# Fitting a nanobody to a helical site on gamma-glutamylcyclotransferase

A protein surface that mixes hydrocarbon with charge poses an awkward problem: a partner must cover the nonpolar parts without stranding polar groups away from water. This site on a gamma-glutamylcyclotransferase from Campylobacterota is such a surface. Its helices present proline, methionine, isoleucine and tyrosine alongside lysine and arginine, while loops add histidine and tryptophan.

Target sequence: MRKEYLFVYGTLKRDFNHPMHKILEKYALFAGEGFVYGKLYKISWYPGLKLSLHKKDKVYGEVYLLKNPKKVFEILDRYEECSKRFSVKEYKRVKIYISTPRIKLKGWIYKYIKKTSANLRINSGVF

Starting nanobody sequence: QVQLQESGGGLVQPGGSLRLSCAASGTTHLGPTVGWYRQAPGKERELVASIIVGDFLYYAESVEGRFTISRDNVKNTLYLQMNSLKPEDTAMYYCRDFAHQSWGQGTQVTVSS

This is the structural model for those sequences.
């Protein structure tokens, strides 16, 4: 069975006490911490990630091994597209390499697809 | 500006029932993801029940089978039916609408033992 991984970097992390994290608790296993190459921005009460080719640009987050990828993506795609601020698509799910202490994993993220402002960048790469 | 107002709390004996309501104003409808949290003294606020993206239901293990979340989109109201109440259900209960980043002031539920 092919393993599917999800990288989360915002309100879906386990310390945010968000109902969407309960979906991860039921249908996924915590696989560790990691980072991706990108720039992190404060969009509102939630962040957005833009991919970057520069190795200095890192966004840190959590990696989950999905036990039921179809169910998880059915719910998360609807959440990321519909439930945040407006019924306006702000994110796109893409597959990228995620760096972990042991290996690089190919896994999914939700990247932000609207314009961002440099003064809203979270330089630490941690939301 | 969206405002949420909880009601329906009170003092109840173990085994009793209460129905909490959360009325929204300042919007034409509640968002697709809504939920009830509770906080006992000295404890962190915990998610009790949620309607996720319109139709997925979540219940904390401690309340599963006893509590029922529902909504009335015409009245802009979220409900929590609480049956078979236990002393450990004593807490301040809060509703939240995740589309509008709103919390209510809370309603106290006290289950005496």
């Amino acid at each position: 069975m092919r393993k599917e991984y999800l990288f989360v970097y915002g309100t879906l992390k386990r310390d945010f006490n968000h109902p969407m994290h309960k979906i991860l608790e039921k249908y996924a296993l915590f696989a560790g911490e990691g980072f991706v190459y990108g720039k992190l921005y404060k969009i509102s009460w939630y962040p957005g990630l833009k991919l970057s080719l520069h190795k200095k640009d890192k966004v840190y987050g959590e990696v989950y091994l999905l036990k039921n990828p179809k169910k998880v993506f059915e719910i998360l795609d609807r959440y990321e597209e519909c439930s945040k601020r407006f019924s306006v698509k702000e994110y796109k799910r893409v597959k990228i390499y995620i760096s972990t202490p042991r290996i690089k994993l190919k896994g999914w993220i939700y990247k932000y697809i609207k314009k961002t402002s440099a003064n809203l960048r979270i330089n630490s790469g941690v939301f | 500006q969206v405002q949420l107002q909880e009601s329906g709390g009170g003092l109840v004996q173990p085994g009793g029932s209460l129905r909490l309501s959360c009325a929204a104003s300042g919007t034409t409808h509640l968002g697709p993801t809504v939920g009830w949290y509770r906080q006992a003294p000295g404890k962190e606020r915990e998610l009790v029940a949620s309607i996720i993206v319109g139709d997925f239901l979540y219940y904390a293990e401690s309340v599963e089978g006893r509590f029922t979340i529902s909504r009335d989109n015409v009245k802009n109201t979220l409900y929590l039916q609480m049956n078979s109440l236990k002393p450990e259900d004593t807490a301040m209960y809060y509703c939240r609408d995740f589309a509008h980043q709103s919390w209510g002031q809370g309603t106290q539920v006290t289950v005496s033992s």

Residues are numbered sequentially along each chain, not by an antibody scheme, and CDR1, CDR2 and CDR3 are the nanobody's binding loops. Every structure and outcome here is computed, and none has been measured in a laboratory. Each variant is built on, and compared with, the working design, meaning the best found up to that point.

## 1. Ile52Ser

Benchmarked against the working design, the Ile52Ser variant ranks lower for predicted binding. In CDR2, the binder's Ile52 rests against the target's Pro19, Met20 and Ile23, a nonpolar cluster well suited to a branched hydrocarbon. With serine, the complex cannot be modelled reliably. A small hydroxyl side chain probably leaves that cluster poorly covered, and Ile52 stays.

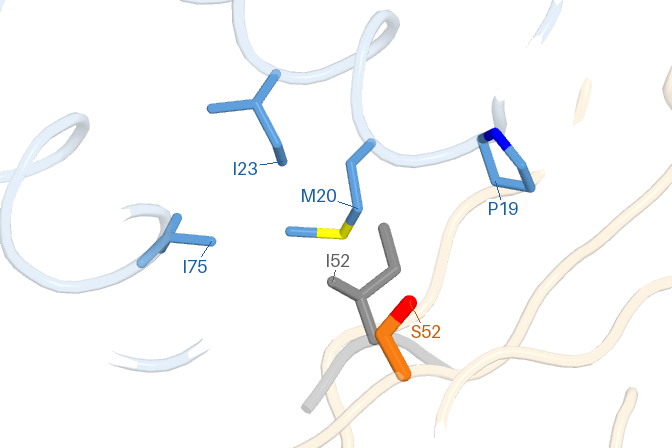
Ile52Ser beside the target's Pro19, Met20 and Ile23, with the old side chain gray, the new one orange and target residues blue. The close-ups each come from a single predicted structure, whose polar contacts are dashed; some don't hold up in repeat predictions, and the text doesn't count them.

## 2. Asp55Lys

Asp55Lys appears to impair binding in the prediction. The binder's Asp55, in CDR2, forms a salt bridge with the target's Arg78. Lysine would put one positive charge near another, a plausible cause of the loss, although the variant's placement is too uncertain to show it. Aspartate is retained.

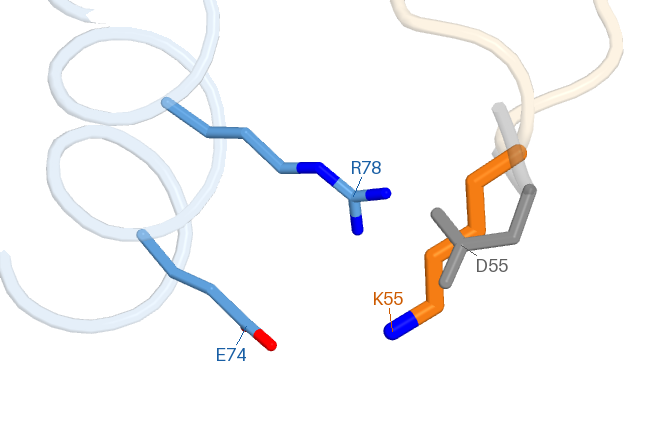
Asp55Lys with the target's Glu74 and Arg78.

## 3. Phe56Tyr and Ala99Trp

The variant combining Phe56Tyr and Ala99Trp is expected to lose affinity. Phe56 in CDR2 lies against the target's Glu74, Ile75 and Arg78, while Ala99 in CDR3 only grazes Ser83 and Lys84. One change adds a hydroxyl and the other a bulky double ring. No dependable structure emerges, neither change can be singled out, and both are dropped.

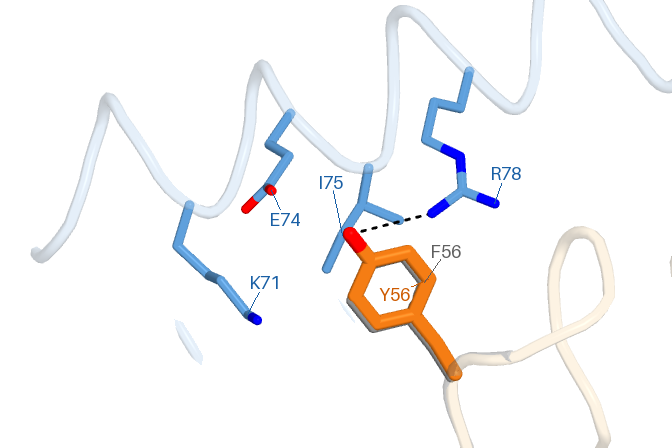
Phe56Tyr near the target's Glu74, Ile75 and Arg78.

## 4. Thr33Val and Phe98Asp

Judged against the working design, Thr33Val with Phe98Asp confers improved predicted binding. Threonine in CDR1 hardly reaches the target, whereas valine, with a methyl in place of the hydroxyl, settles against its Pro19, Met20 and Tyr79. In CDR3, Phe98 lay against the target's His18 and Pro19; aspartate instead hydrogen-bonds to His18 and touches Trp45.

Elsewhere, the binder's Phe56 gains contact with the target's Ile23 and Tyr27, and framework Tyr37 loses its hydrogen bond to the target's Asn17 backbone. Better nonpolar coverage and the new polar pairing could each contribute. Both changes enter the working design.

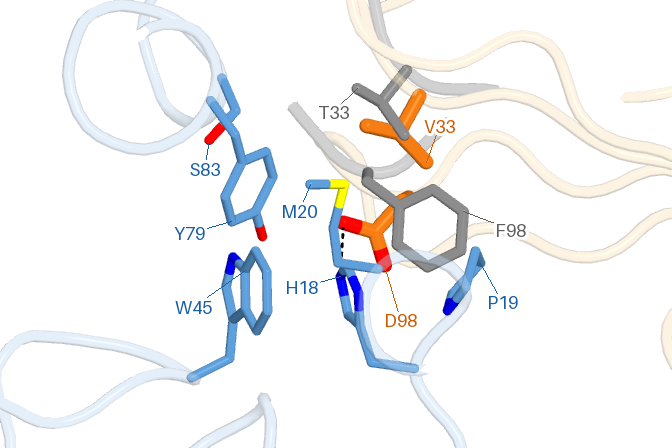
Thr33Val and Phe98Asp among the target's His18, Pro19, Met20, Trp45 and Tyr79.

## 5. Phe56Gln and Tyr58Asp

The variant with Phe56Gln and Tyr58Asp ranks far below the working design for predicted binding. These CDR2 rings cover the target's Ile23, Tyr27 and Ile75 in the case of Phe56, and Lys22 in the case of Tyr58. Their polar replacements yield no trustworthy complex. Lost aromatic surface is a likely cause, though its share at each position is unknown, and both rings stay.

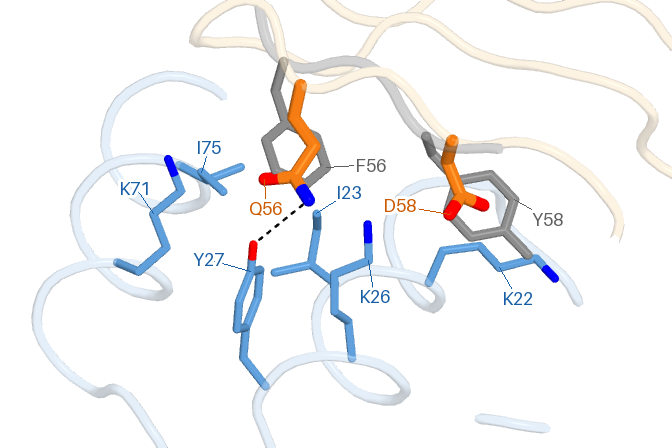
Phe56Gln and Tyr58Asp with the target's Lys22, Ile23, Tyr27 and Ile75.

## 6. Tyr58Glu

Tyr58Glu appears to impair modelled binding severely. A carboxylate might seem a natural partner for the target's Lys22, yet the variant finds no well-defined position on the target. Lysine has a long hydrocarbon stem, and covering it with a ring may be worth more than pairing with its solvated tip. Tyr58 is kept.

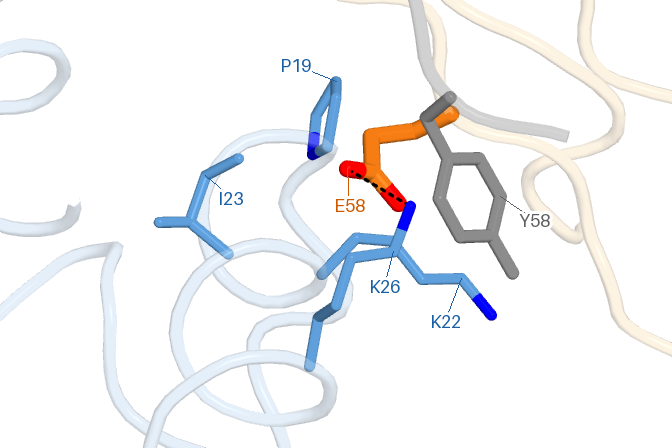
Tyr58Glu near the target's Pro19, Lys22, Ile23 and Lys26.

## 7. Ala99Asp

The Ala99Asp variant is predicted to gain a great deal of affinity. Alanine at this CDR3 position only brushes the target's Trp45 and Ser83. Aspartate hydrogen-bonds to His18 and Tyr79 and fits against Trp45 and Tyr79, so a short carboxylate seems well placed to link these polar aromatic side chains.

The binder's Asp98 gives up its own bond to His18 and meets Pro19. In CDR1, Pro32 gains contact with Tyr79 and Val33 with His18, while Phe56 leaves the target's Ile75. Asp99 is carried forward.

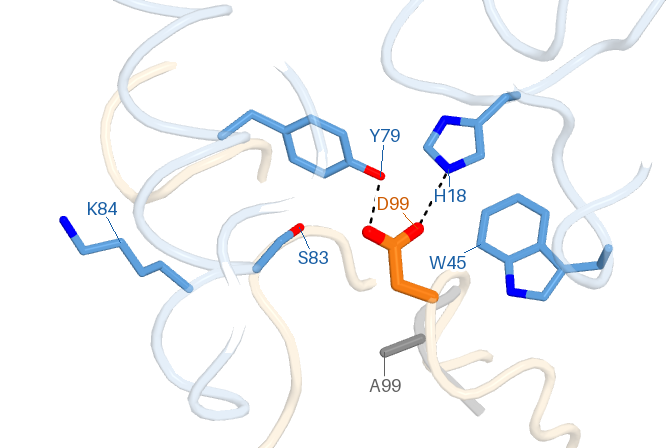
Ala99Asp with the target's His18, Trp45 and Tyr79.

## 8. Ser50Gln

Relative to the working design, Ser50Gln confers greatly diminished binding in the prediction. Ser50 in CDR2 is scarcely in contact with the target's Pro19, and glutamine reaches it fully. However, framework Leu47 loses Pro19, Val33 loses the target's His18, and the Asp55 salt bridge to Arg78 breaks. The longer side chain seems to wedge the surfaces apart, and serine remains.

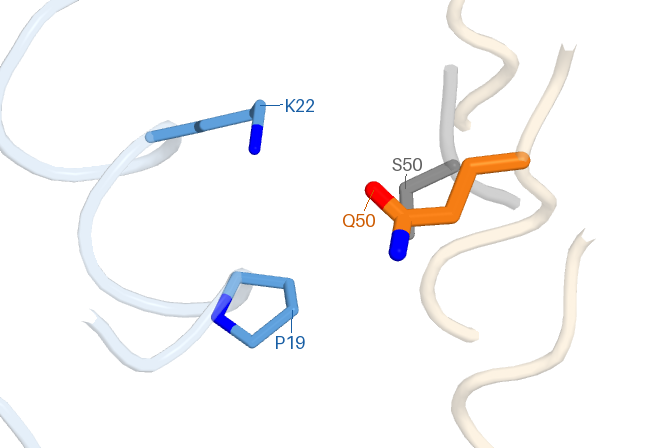
Ser50Gln beside the target's Pro19 and Lys22.

## 9. Tyr58Arg and Asp98Lys

Benchmarked against the working design, the Tyr58Arg and Asp98Lys variant ranks much lower for predicted binding. Arginine replaces the ring beside the target's Lys22, and lysine reverses the charge beside His18 and Pro19. The resulting complex is too uncertain to read. Repulsion from Lys22, loss of the ring or the CDR3 charge reversal could each be responsible, and neither change is adopted.

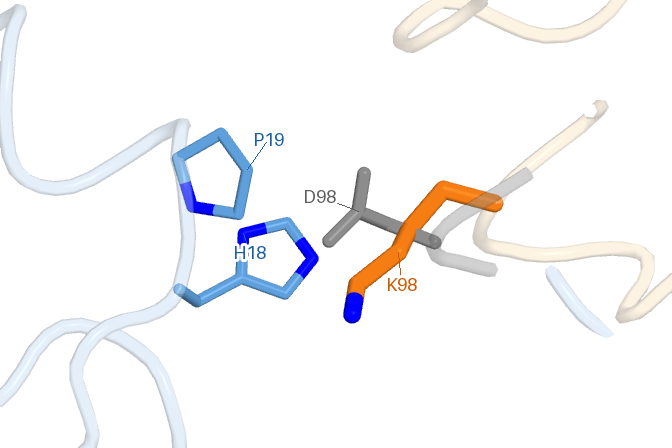
Asp98Lys near the target's His18 and Pro19.

## 10. Asp98Tyr and Asp99Ala

Asp98Tyr with Asp99Ala appears to weaken computed binding greatly. Tyrosine preserves contact with the target's His18 and Pro19, but alanine cannot hydrogen-bond to His18 or Tyr79, and the binder's Asp55 also loses its salt bridge. Undoing the large gain of variant 7 could account for the result, so it says little about Tyr98 itself. Both aspartates stay.

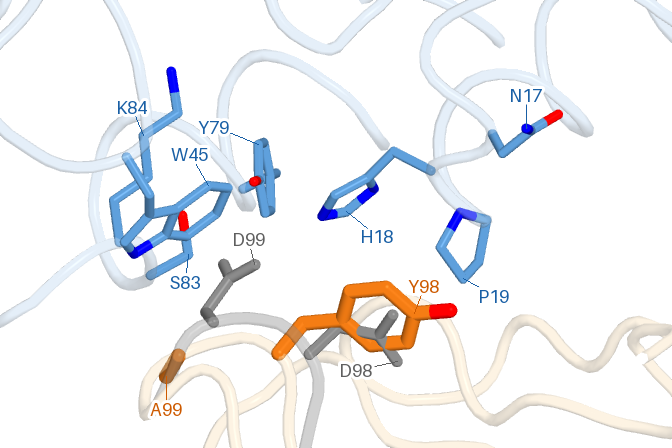
Asp98Tyr and Asp99Ala with the target's His18, Pro19, Trp45 and Tyr79.

## 11. Pro32Arg

The Pro32Arg variant is expected to lose affinity. Pro32 in CDR1 sits against the target's Tyr79 and Cys82. Arginine keeps those contacts, reaches Ser83 and adds hydrogen bonding to Tyr79, including its backbone. Meanwhile, the target's His18 trades the binder's Asp99 for Asp98 as its partner, and the Asp55 salt bridge disappears. These shifts, perhaps with the loss of proline's rigidity, seem to outweigh the new bonds. Proline is retained.

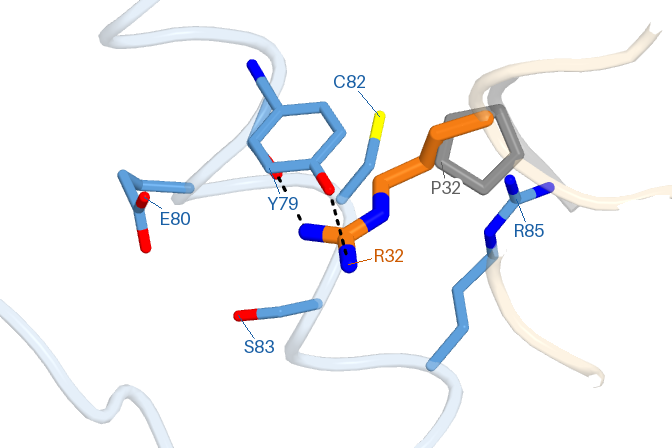
Pro32Arg beside the target's Tyr79, Cys82 and Ser83.

## 12. Asp99Gly

Judged against the working design, Asp99Gly confers diminished predicted binding. Glycine has no side chain to bond with the target's His18 and Tyr79, and it only skims Trp45. The binder's Asp98 takes over His18 but leaves Pro19, and Asp55 loses its salt bridge. The neighbouring carboxylate appears to be an incomplete substitute, so Asp99 stays.

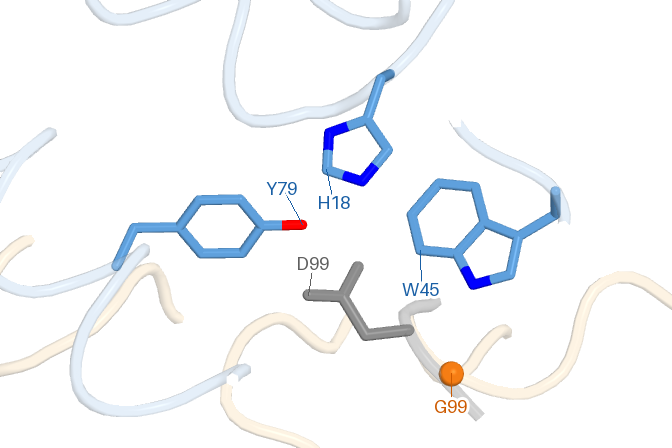
Asp99Gly with the target's His18, Trp45 and Tyr79.

## 13. Gln101Arg

The Gln101Arg variant ranks above the working design for predicted binding. Both glutamine and arginine at this CDR3 position lie against the target's Trp45, so the contacts alone do not explain the gain. A flat, positive guanidinium group can interact favorably with an indole ring, which is one possible reason. Arg101 joins the working design.

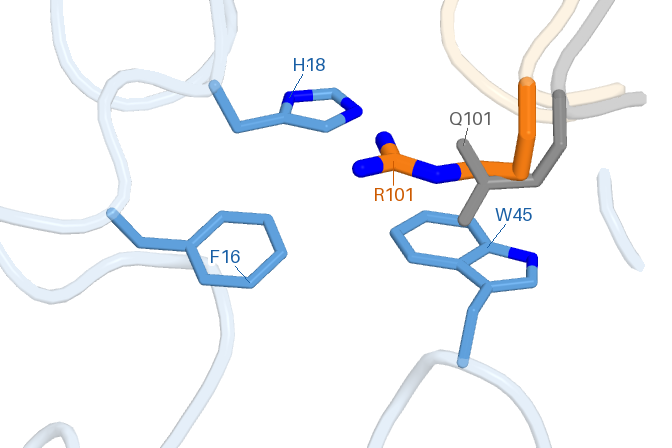
Gln101Arg near the target's Phe16, His18 and Trp45.

## 14. Gly54Thr and Asp99Arg

Gly54Thr with Asp99Arg appears to impair binding in the model. Threonine in CDR2 makes a hydrogen bond to the target's Arg78, which glycine hardly approached. Arg99, however, only grazes Ser83, forfeiting aspartate's bonds to His18, Tyr79 and the Trp45 backbone. The binder's Asp98 picks up His18 and Trp45. The disruption at position 99 is the likelier cause, but the changes are not separated and both are discarded.

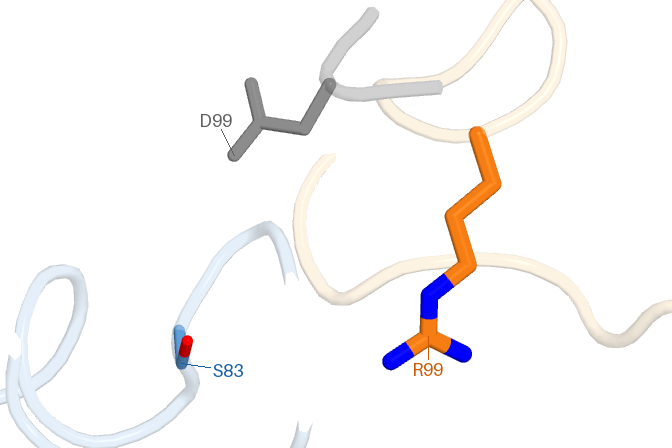
Asp99Arg near the target's Ser83, with the old binder laid onto the new pose.

## 15. Ser50Phe

The Ser50Phe variant is predicted to lose much of its affinity. Phenylalanine covers the target's Pro19 more directly than serine, but the binder's Leu47 and Ile52 both lose their hold on that proline. Although Phe56 regains the target's Ile75, the new ring apparently displaces more useful contact than it supplies. Ser50 is kept.

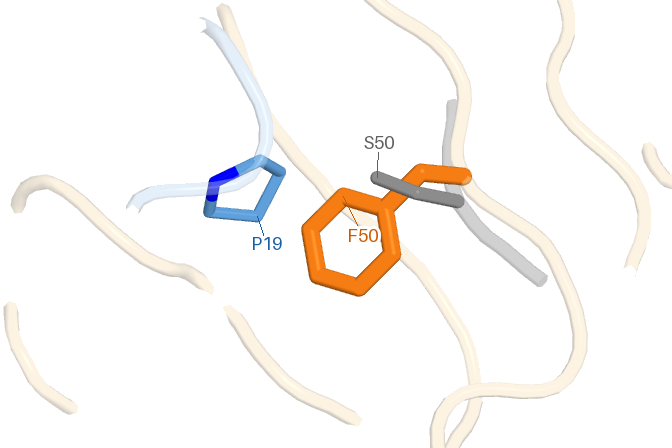
Ser50Phe against the target's Pro19.

## 16. Ser50Met

Compared with the working design, Ser50Met confers sharply diminished predicted binding. Flexible methionine also meets the target's Pro19 at the expense of the binder's Leu47 and Ile52, and a new backbone hydrogen bond from Val53 to the target's Arg78 does not compensate. Since polar, aromatic and flexible nonpolar replacements all fare alike, size is probably the obstacle. Serine stays.

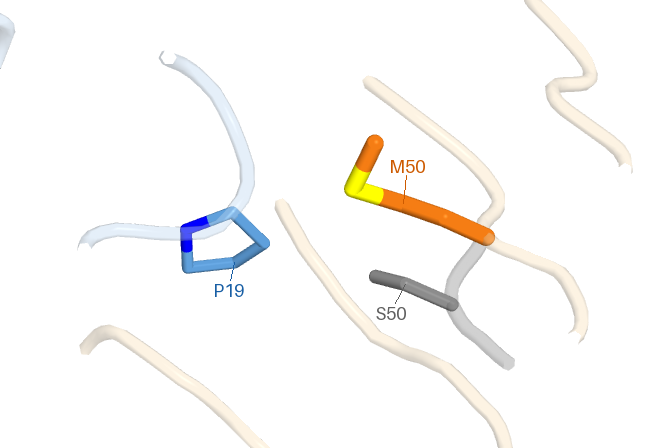
Ser50Met against the target's Pro19.

## 17. Asp98Gly and Arg101Gln

Benchmarked against the working design, the Asp98Gly and Arg101Gln variant ranks far lower for predicted binding. Glycine gives up aspartate's contact with the target's Pro19, while glutamine still lies against Trp45. Restoring glutamine reverses the gain of variant 13, and glycine may add to the cost by loosening CDR3, though it is not tested alone. Asp98 and Arg101 remain.

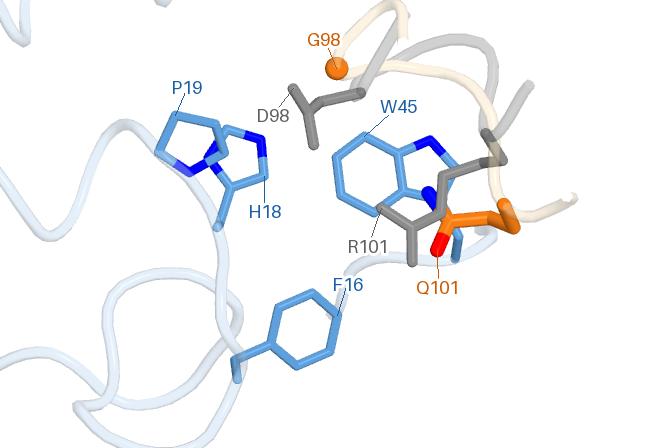
Asp98Gly and Arg101Gln with the target's His18, Pro19 and Trp45.

## 18. Asp99Glu

Asp99Glu appears to impair predicted binding. Glutamate keeps the charge and adds only a methylene, yet it loses the bonds to the target's His18, Tyr79 and Trp45 and ends up loosely beside Ser83 and Arg85. The binder's Asp98 again takes over His18, and Pro32 leaves Tyr79. This position seems to need a precise reach as well as a carboxylate, so aspartate is retained.

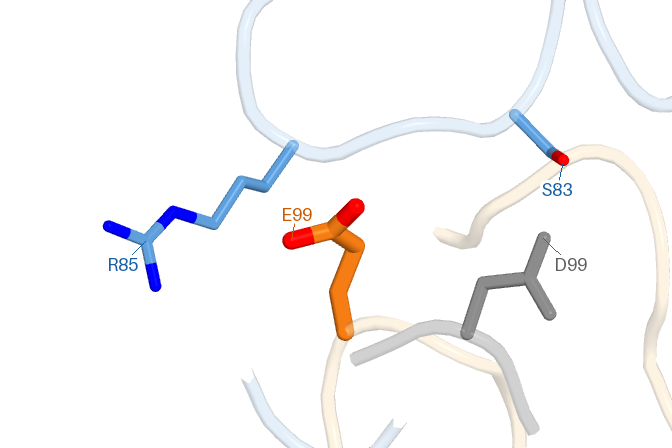
Asp99Glu near the target's Ser83 and Arg85, with the old binder laid onto the new pose.

## 19. Asp55Glu and Tyr58Trp

The variant with Asp55Glu and Tyr58Trp is expected to keep roughly the affinity of the working design. Asp55 now has only marginal contact with the target's Arg78, and the longer glutamate restores a salt bridge. Tryptophan lies against Lys22 as tyrosine did. Both changes may be tolerated, or their effects may cancel. With no clear gain, neither is adopted.

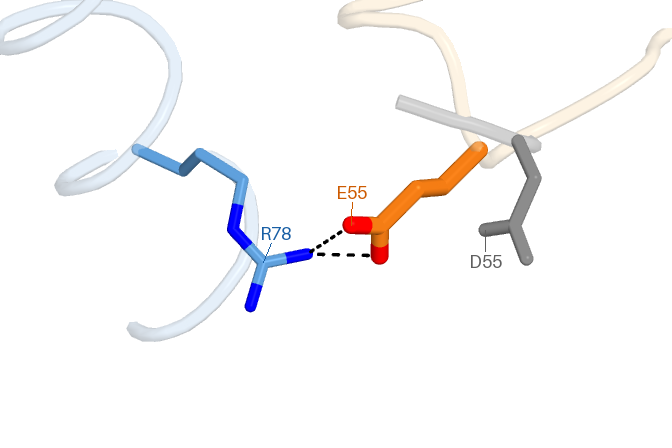
Asp55Glu beside the target's Arg78.

## The resulting design

The best design overall is variant 13, which carries Thr33Val, Phe98Asp, Ala99Asp and Gln101Arg. Its predicted binding ranks far above that of the starting nanobody, and its interface is modelled with confidence.

Final sequence: QVQLQESGGGLVQPGGSLRLSCAASGTTHLGPVVGWYRQAPGKERELVASIIVGDFLYYAESVEGRFTISRDNVKNTLYLQMNSLKPEDTAMYYCRDDDHRSWGQGTQVTVSS

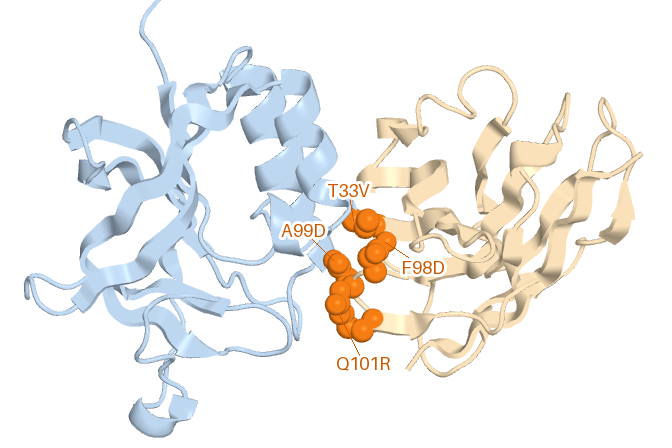
The final complex, with the target pale blue, the binder pale orange and side chains that differ from the start as orange spheres.

## What the target asks of a binder

The predictions favor close nonpolar coverage of the target's Pro19, Met20 and Ile23, shared among the binder's Val33, Leu47 and Ile52, with a residue as small as serine at position 50 to leave them room. Aromatic side chains accompany the best results at position 56, against the target's Ile23, Lys26 and Tyr27, and at position 58, against Lys22. The binder's Pro32 and Val53 flank the target's Tyr79.

The clearest polar preference is aspartate at binder position 99, bonded to the target's His18, Tyr79 and Trp45 backbone. Arginine is favored over glutamine at 101, beside Trp45. Asp98 belongs to the preferred combination, although, like Val33, its own contribution is never isolated.

The predictions disfavor bulk at position 50, serine at 52, lysine at 55, charged residues in place of the ring at 58, arginine at 32 and every alternative tried at 99. On this surface, a new contact tends to help only when it leaves the well-fitted contacts around it in place.